# Mutating a minibinder against a bacterial amidase

The target is a bacterial N-acetylmuramoyl-L-alanine amidase.

Target sequence: MQLRKETEKIVIHCTATRADQEVNADIVKKWHIQRGFRTIGYHFLINRDGEIETGRDIEEVGAHAYGHNSTSIGVALAGGLDPNGKSADNYTDIQWDILRELLEDLVEQYPGVEIVGHNELSKKDCPCFDVQKWRDENRI

Starting binder sequence: DEELREGIRIFYPYAVEEFKDISLPPTRENARAVVLEHREYGFVALQRLSDEEIEIVIDELVEILRSQ

This is the structural model for those sequences.
């Protein structure tokens, strides 16, 4: 187990799944192992029903954002695709509420941490919404 | 062994996609950094390799990137 050097960012992800797909931490762990990783790469997963599941220990180096893994916490939302497999912000009302609550707790725990979407660190659409606009709207 | 070879095989397209996703110049120096970071954060097949075998993976990744 490698420990994070510091906490500079919270990076918001999606699982890139449709609303009708069964997604939980055990399933994501299976997918990440099949991709070649030792275990689930995220620290937190917010299920479609709003349940928060823990992935890697919060102090552990994640596997979710190249160049940022040793300095960030990965938070994933189950979802991000419409029925045709295209990017969509189709998260449930409870998922949005839980994301807000989780981020408020993490910012208190890590004062000065920057909240960003994976799409601000790469060309990916993940998490399929504008995190900074959402933060402004929710005063986070 | 076959499991190890399969693990290395799936790493290469993943690494190539990373270069594109963050617009990383396809230099050997950057290929080394990508390989070593993935080894560090738990890409199982890379962790099973010796340092000398890691250099071979870096060289192969560079070749793949140049064949784009």
């Amino acid at each position: 187990m490698q420990l994070r050097k510091e906490t500079e960012k919270i990076v918001i992800h999606c699982t890139a799944t449709r609303a009708d797909q069964e997604v939980n931490a055990d399933i994501v762990k299976k997918w990440h192992i099949q991709r070649g990783f030792r275990t689930i790469g995220y620290h937190f997963l917010i299920n479609r029903d709003g349940e928060i599941e823990t992935g890697r220990d919060i102090e552990e180096v994640g596997a979710h954002a190249y160049g940022h893994n040793s300095t960030s916490i990965g938070v994933a939302l189950a979802g991000g695709l419409d029925p045709n497999g295209k990017s969509a912000d189709n998260y449930t009302d409870i998922q949005w509420d839980i994301l807000r609550e989780l981020l408020e707790d993490l910012v208190e725990q890590y004062p000065g941490v920057e909240i960003v979407g994976h799409n601000e660190l790469s060309k990916k659409d993940c998490p399929c919404f504008d995190v900074q606009k959402w933060r402004d709207e929710n005063r986070i | 062994d076959e499991e190890l070879r399969e693990g290395i095989r799936i790493f290469y397209p993943y690494a190539v996609e990373e270069f594109k996703d963050i617009s990383l110049p396809p230099t050997r120096e950057n290929a080394r950094a990508v390989v070593l970071e993935h080894r560090e954060y738990g890409f199982v097949a890379l962790q099973r390799l010796s340092d000398e075998e890691i250099e071979i993976v870096i060289d192969e990744l560079v070749e793949i990137l140049r064949s784009q």

None of these binders was made or assayed, so all structures and binding effects are predictions.

## Trial 1: Glu40→Tyr

With the starting binder as the template, the design to beat, what does a tyrosine at position 40 in helix 2 do?

Result: The mutation is predicted to be harmful. Tyrosine rests against target Gln2 just as glutamate does, so the ring gains no new partner. Binder His38 also loses contact with target Phe37, which may account for the cost.

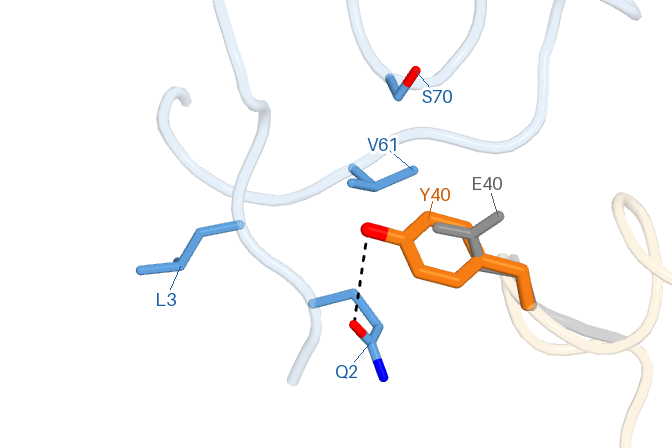
Glu40→Tyr, with the old side chain in gray, the new one in orange, and target Gln2, Leu3, Val61 and Ser70 in blue. Throughout, dashed lines are the polar contacts of just the one model drawn; some don't hold up in repeat predictions, and the text doesn't count them.

## Trial 2: Glu37→Tyr

How does the same exchange fare one turn earlier in helix 2?

Result: Predicted binding is greatly reduced. Glu37 lies against target Tyr66 and hydrogen-bonds to target Asn69 and the backbone of Gly67. With tyrosine, the binder cannot be placed reliably, suggesting that a bulky ring cannot reproduce the carboxylate's hydrogen bonding.

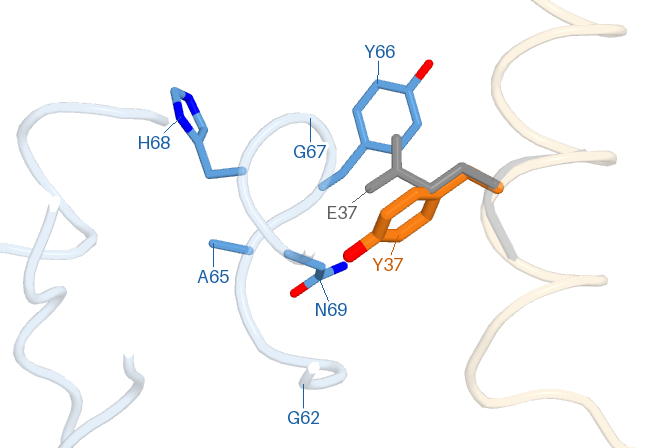
Glu37→Tyr, with the variant laid onto the template's pose near target Tyr66, Gly67 and Asn69.

## Trial 3: Glu40→Leu

What if position 40 takes a hydrophobic leucine?

Result: Predicted binding is reduced. Leucine gives up the contact with target Gln2 and finds no lasting replacement, while binder His38 again loses target Phe37. Both substitutions hint that this position prefers a flexible, charged side chain.

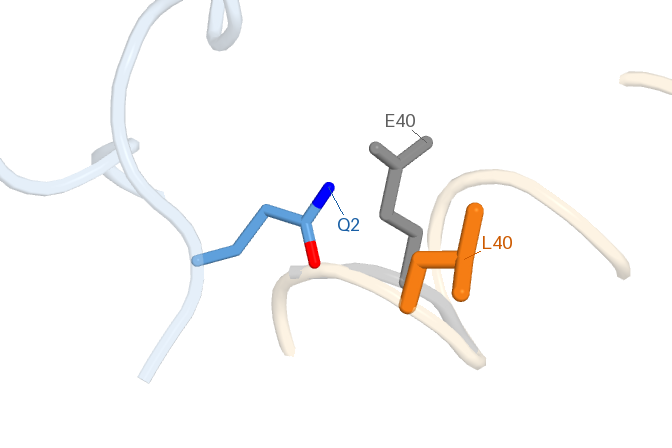
Glu40→Leu beside target Gln2.

## Trial 4: Tyr41→Asn

What happens when a large aromatic residue in helix 2 becomes a small polar one?

Result: Predicted binding is greatly improved, and this variant becomes the template. Asparagine keeps the backbone hydrogen bond to target Arg56 and the contacts with target Phe37 and Ala63. It drops target Asn69, and binder Glu18 loses target Tyr66. These losses do not explain the gain, though tyrosine may be too bulky for the site.

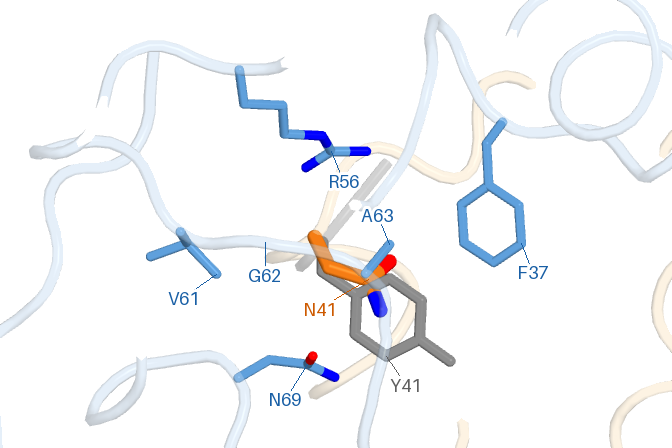
Tyr41→Asn among target Phe37, Arg56, Ala63 and Asn69.

## Trial 5: Ile22→Thr

How does threonine compare with isoleucine at position 22 in helix 1?

Result: The mutation is predicted to be harmless, but it is not carried forward. Isoleucine sits against target Tyr66 and Ser122, whereas threonine only grazes them and Leu121. Elsewhere, binder Glu18 regains target Tyr66 and binder Asn41 loses target Phe37, so the changes may cancel out.

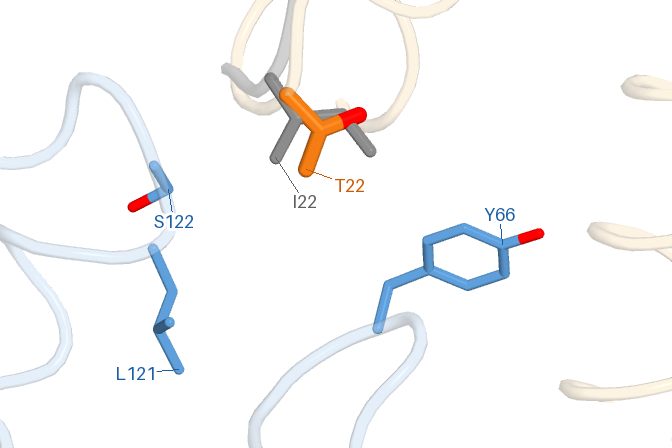
Ile22→Thr near target Tyr66, Leu121 and Ser122.

## Trial 6: Ile22→Val

What about valine, which has threonine's shape without the hydroxyl?

Result: Valine is predicted to be helpful and joins Asn41 in the template. It retains isoleucine's contacts with target Tyr66 and Ser122. Binder Glu18 picks up target Tyr66 and binder Phe43 picks up target Arg35, while binder Asn41 loses target Phe37. Taken with threonine, this suggests that a smaller side chain helps here provided it stays nonpolar.

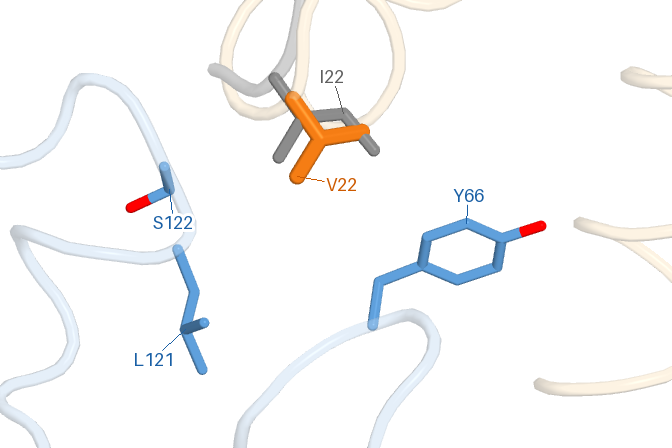
Ile22→Val near target Tyr66, Leu121 and Ser122.

## Trial 7: Glu37→His

Histidine can both donate and accept hydrogen bonds, so how does it do at position 37?

Result: It is predicted to be very harmful. Where glutamate engages target Tyr66, Gly67 and Asn69, histidine leaves the binder's placement uncertain. As with tyrosine, the likely problem is that a ring lacks glutamate's shape and negative charge.

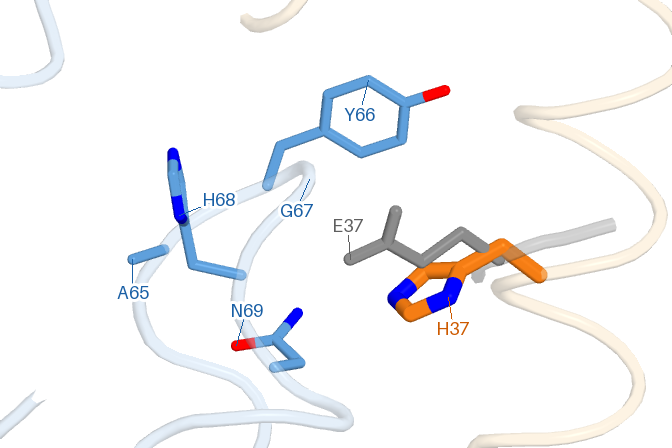
Glu37→His beside the target loop from Ala65 to Asn69.

## Trial 8: Ile56→Val

What does trimming a carbon from this helix 4 side chain do?

Result: Predicted binding is essentially unchanged, and the template keeps Ile56. Neither residue makes a lasting contact with the target, which probably explains the indifference.

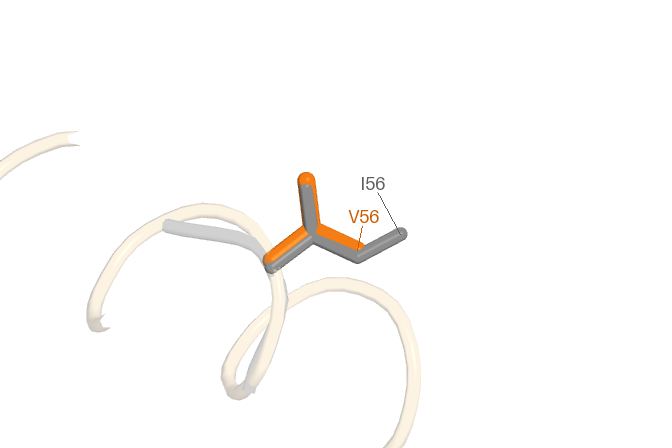
Ile56→Val, with no target residue close enough to be drawn.

## Trial 9: Phe43→Glu

What follows when a negative charge replaces the ring in the loop between helices 2 and 3?

Result: Predicted binding is sharply reduced. Phenylalanine lies across target Arg35, Gly36 and Phe37, while glutamate offers only a salt bridge to Arg35. Binder Asn41 gains target Asn69, but binder Tyr14 and His38 both lose target Phe37. The charge pair apparently cannot make up for the disrupted packing around that ring.

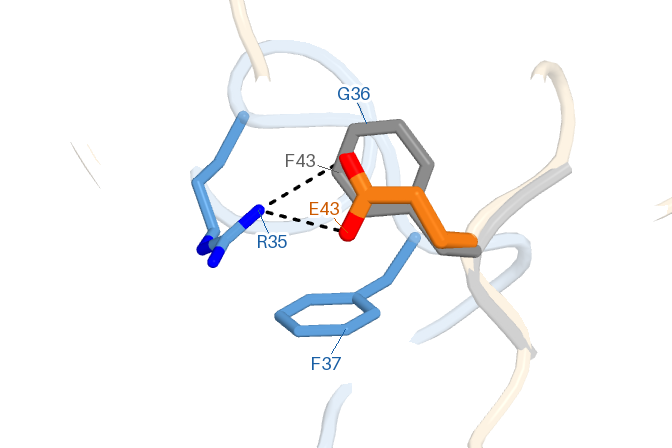
Phe43→Glu with target Arg35, Gly36 and Phe37.

## Trial 10: Ala33→Val

How does the design respond to extra bulk at position 33 in helix 2?

Result: The mutation is predicted to be harmful. Valine, like alanine, only brushes target Tyr66, and binder Tyr14 loses target Phe37. Valine branches close to the backbone and suits helices less well than alanine, so it may unsettle the binder without adding useful contact.

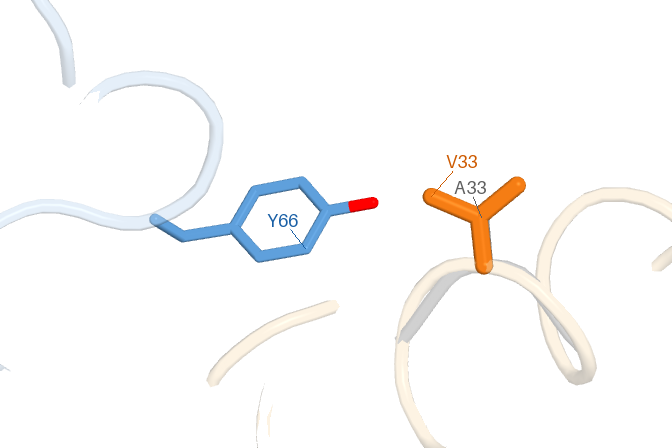
Ala33→Val near target Tyr66.

## Trial 11: Phe43→Leu

What if position 43 stays hydrophobic but is no longer aromatic?

Result: With leucine, predicted binding is reduced. It keeps target Gly36 and Phe37 but misses Arg35, and binder Tyr14 loses target Phe37. The penalty is milder than glutamate's, plausibly because some nonpolar packing survives.

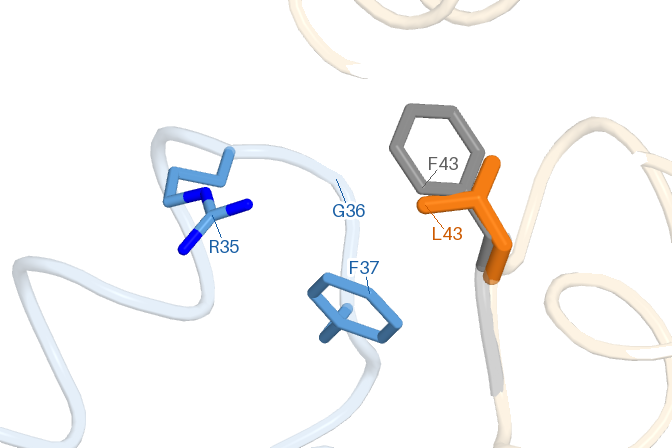
Phe43→Leu with target Arg35, Gly36 and Phe37.

## Trial 12: Lys20→Arg

What comes of trading one positive residue for another in helix 1?

Result: The trade is predicted to be harmless, and the template stays as it is. Both side chains only skim target Lys123, so there seems to be little to gain or lose.

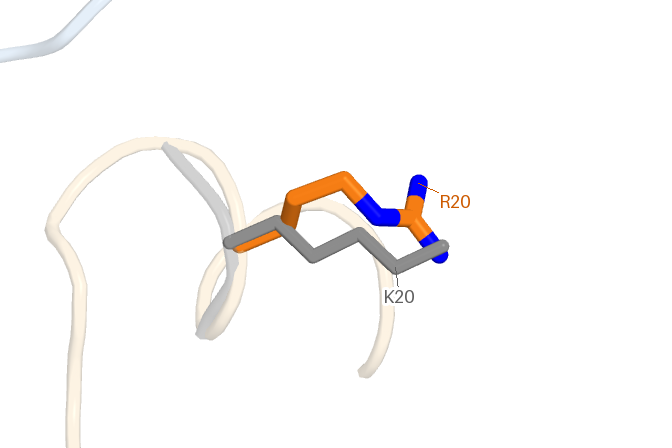
Lys20→Arg, with no target residue near enough to be drawn.

## Trial 13: Phe43→Met

How does a long, flexible methionine fare at position 43?

Result: Methionine is predicted to be harmful. Like leucine, it meets target Gly36 and Phe37 but not Arg35. This time no contact is lost elsewhere, which points to the value of phenylalanine's broad, flat ring itself.

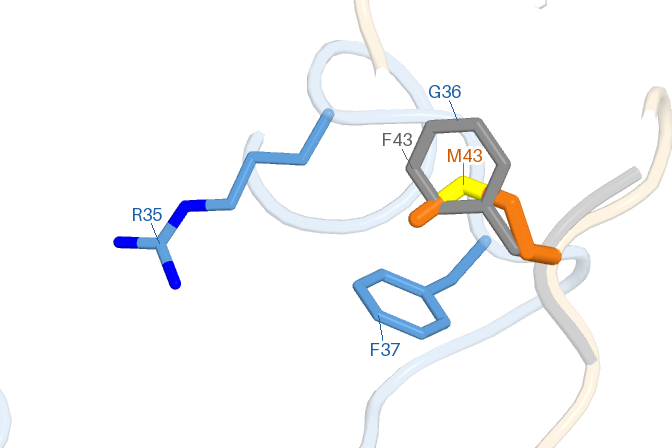
Phe43→Met with target Arg35, Gly36 and Phe37.

## Trial 14: Leu24→Tyr

What does an aromatic side chain do in the loop after helix 1?

Result: Predicted binding is greatly reduced. Both residues lean on target Tyr66, but with tyrosine, binder Val22 loses target Ser122 and binder Glu37 gains packing against target Gly67. The larger ring may shift the binder, though these modest changes do not fully explain so large a drop.

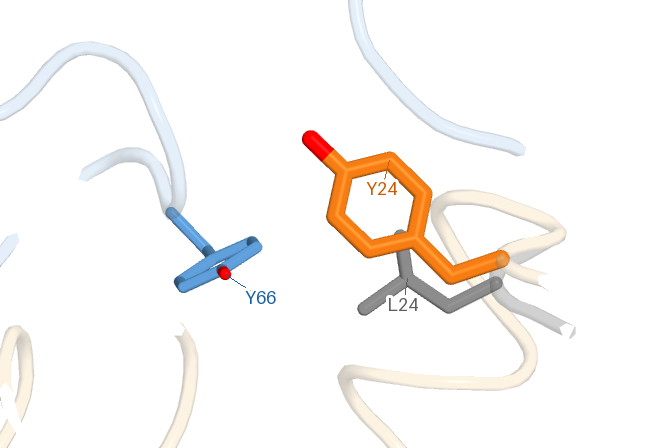
Leu24→Tyr beside target Tyr66.

## Trial 15: Lys20→Glu

What happens when the charge at position 20 is reversed?

Result: Predicted binding is about unchanged, and Lys20 stays. Glutamate, like lysine, makes only glancing contact with target Lys123, and no salt bridge appears. Binder Phe43 loses target Arg35 at no clear cost, so that contact alone probably does not explain phenylalanine's advantage over leucine and methionine.

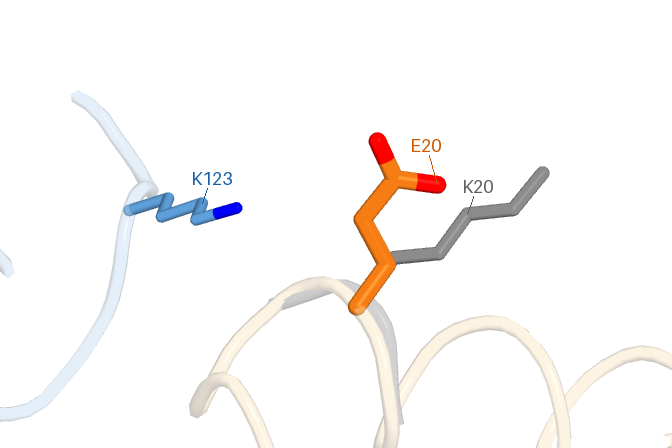
Lys20→Glu near target Lys123.

## Trial 16: His38→Thr

How does a compact threonine compare with histidine at position 38 in helix 2?

Result: Predicted binding is improved, and Thr38 enters the template. Threonine preserves histidine's contact with target Phe37, while binder Asn41 gains target Asn69 and binder Glu18 loses target Tyr66. The smaller side chain may let helix 2 settle more comfortably against the target.

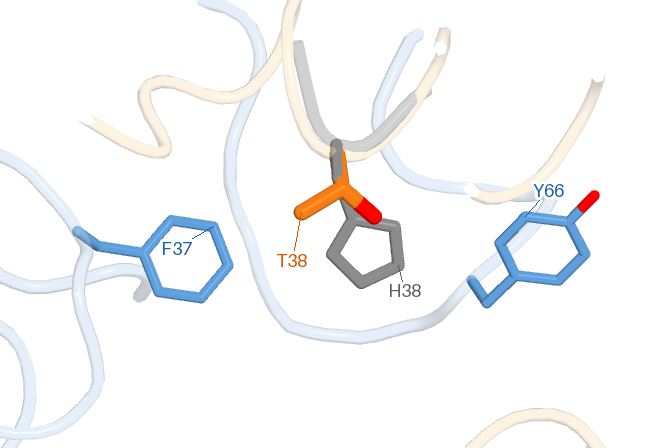
His38→Thr with target Phe37 and Tyr66.

## The design with Ile22→Val/His38→Thr/Tyr41→Asn

The best design overall carries Ile22→Val/His38→Thr/Tyr41→Asn. Its predicted binding is greatly improved over the start, and its interface is modelled with confidence.

Final sequence: DEELREGIRIFYPYAVEEFKDVSLPPTRENARAVVLETRENGFVALQRLSDEEIEIVIDELVEILRSQ

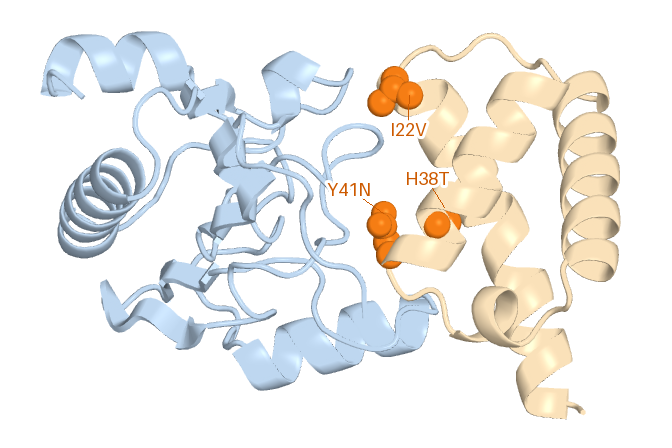
The whole final complex, with the target in pale blue, the binder in pale orange and Ile22→Val/His38→Thr/Tyr41→Asn as orange spheres.

## What this target wants from a binder

At the target loop from Tyr66 to Asn69, the predictions favor a hydrogen-bonding glutamate at binder position 37, with nonpolar binder Leu24 and Val34 against the Tyr66 ring. Around target Gly36 and Phe37, they favor phenylalanine at binder position 43, with binder Tyr14 and Thr38 also meeting Phe37.

Backbone hydrogen bonds link binder Asn41, Gly42 and Val44 to target Arg56, Arg38 and Gly36, respectively. Binder Asp21 and Ser23 hydrogen-bond to target Lys123, and Asp21 forms a salt bridge with target Lys124, although no trial isolates the worth of these links.

The predictions also favor compact side chains at several binder positions: nonpolar valine at 22, threonine at 38 and, above all, asparagine at 41. They disfavor tyrosine or histidine at 37, added bulk at 24 or 33, tyrosine or leucine in place of Glu40, and loss of the ring at 43, especially to glutamate. Binder positions 20 and 56 tolerate the mutations tried, with no predicted gain.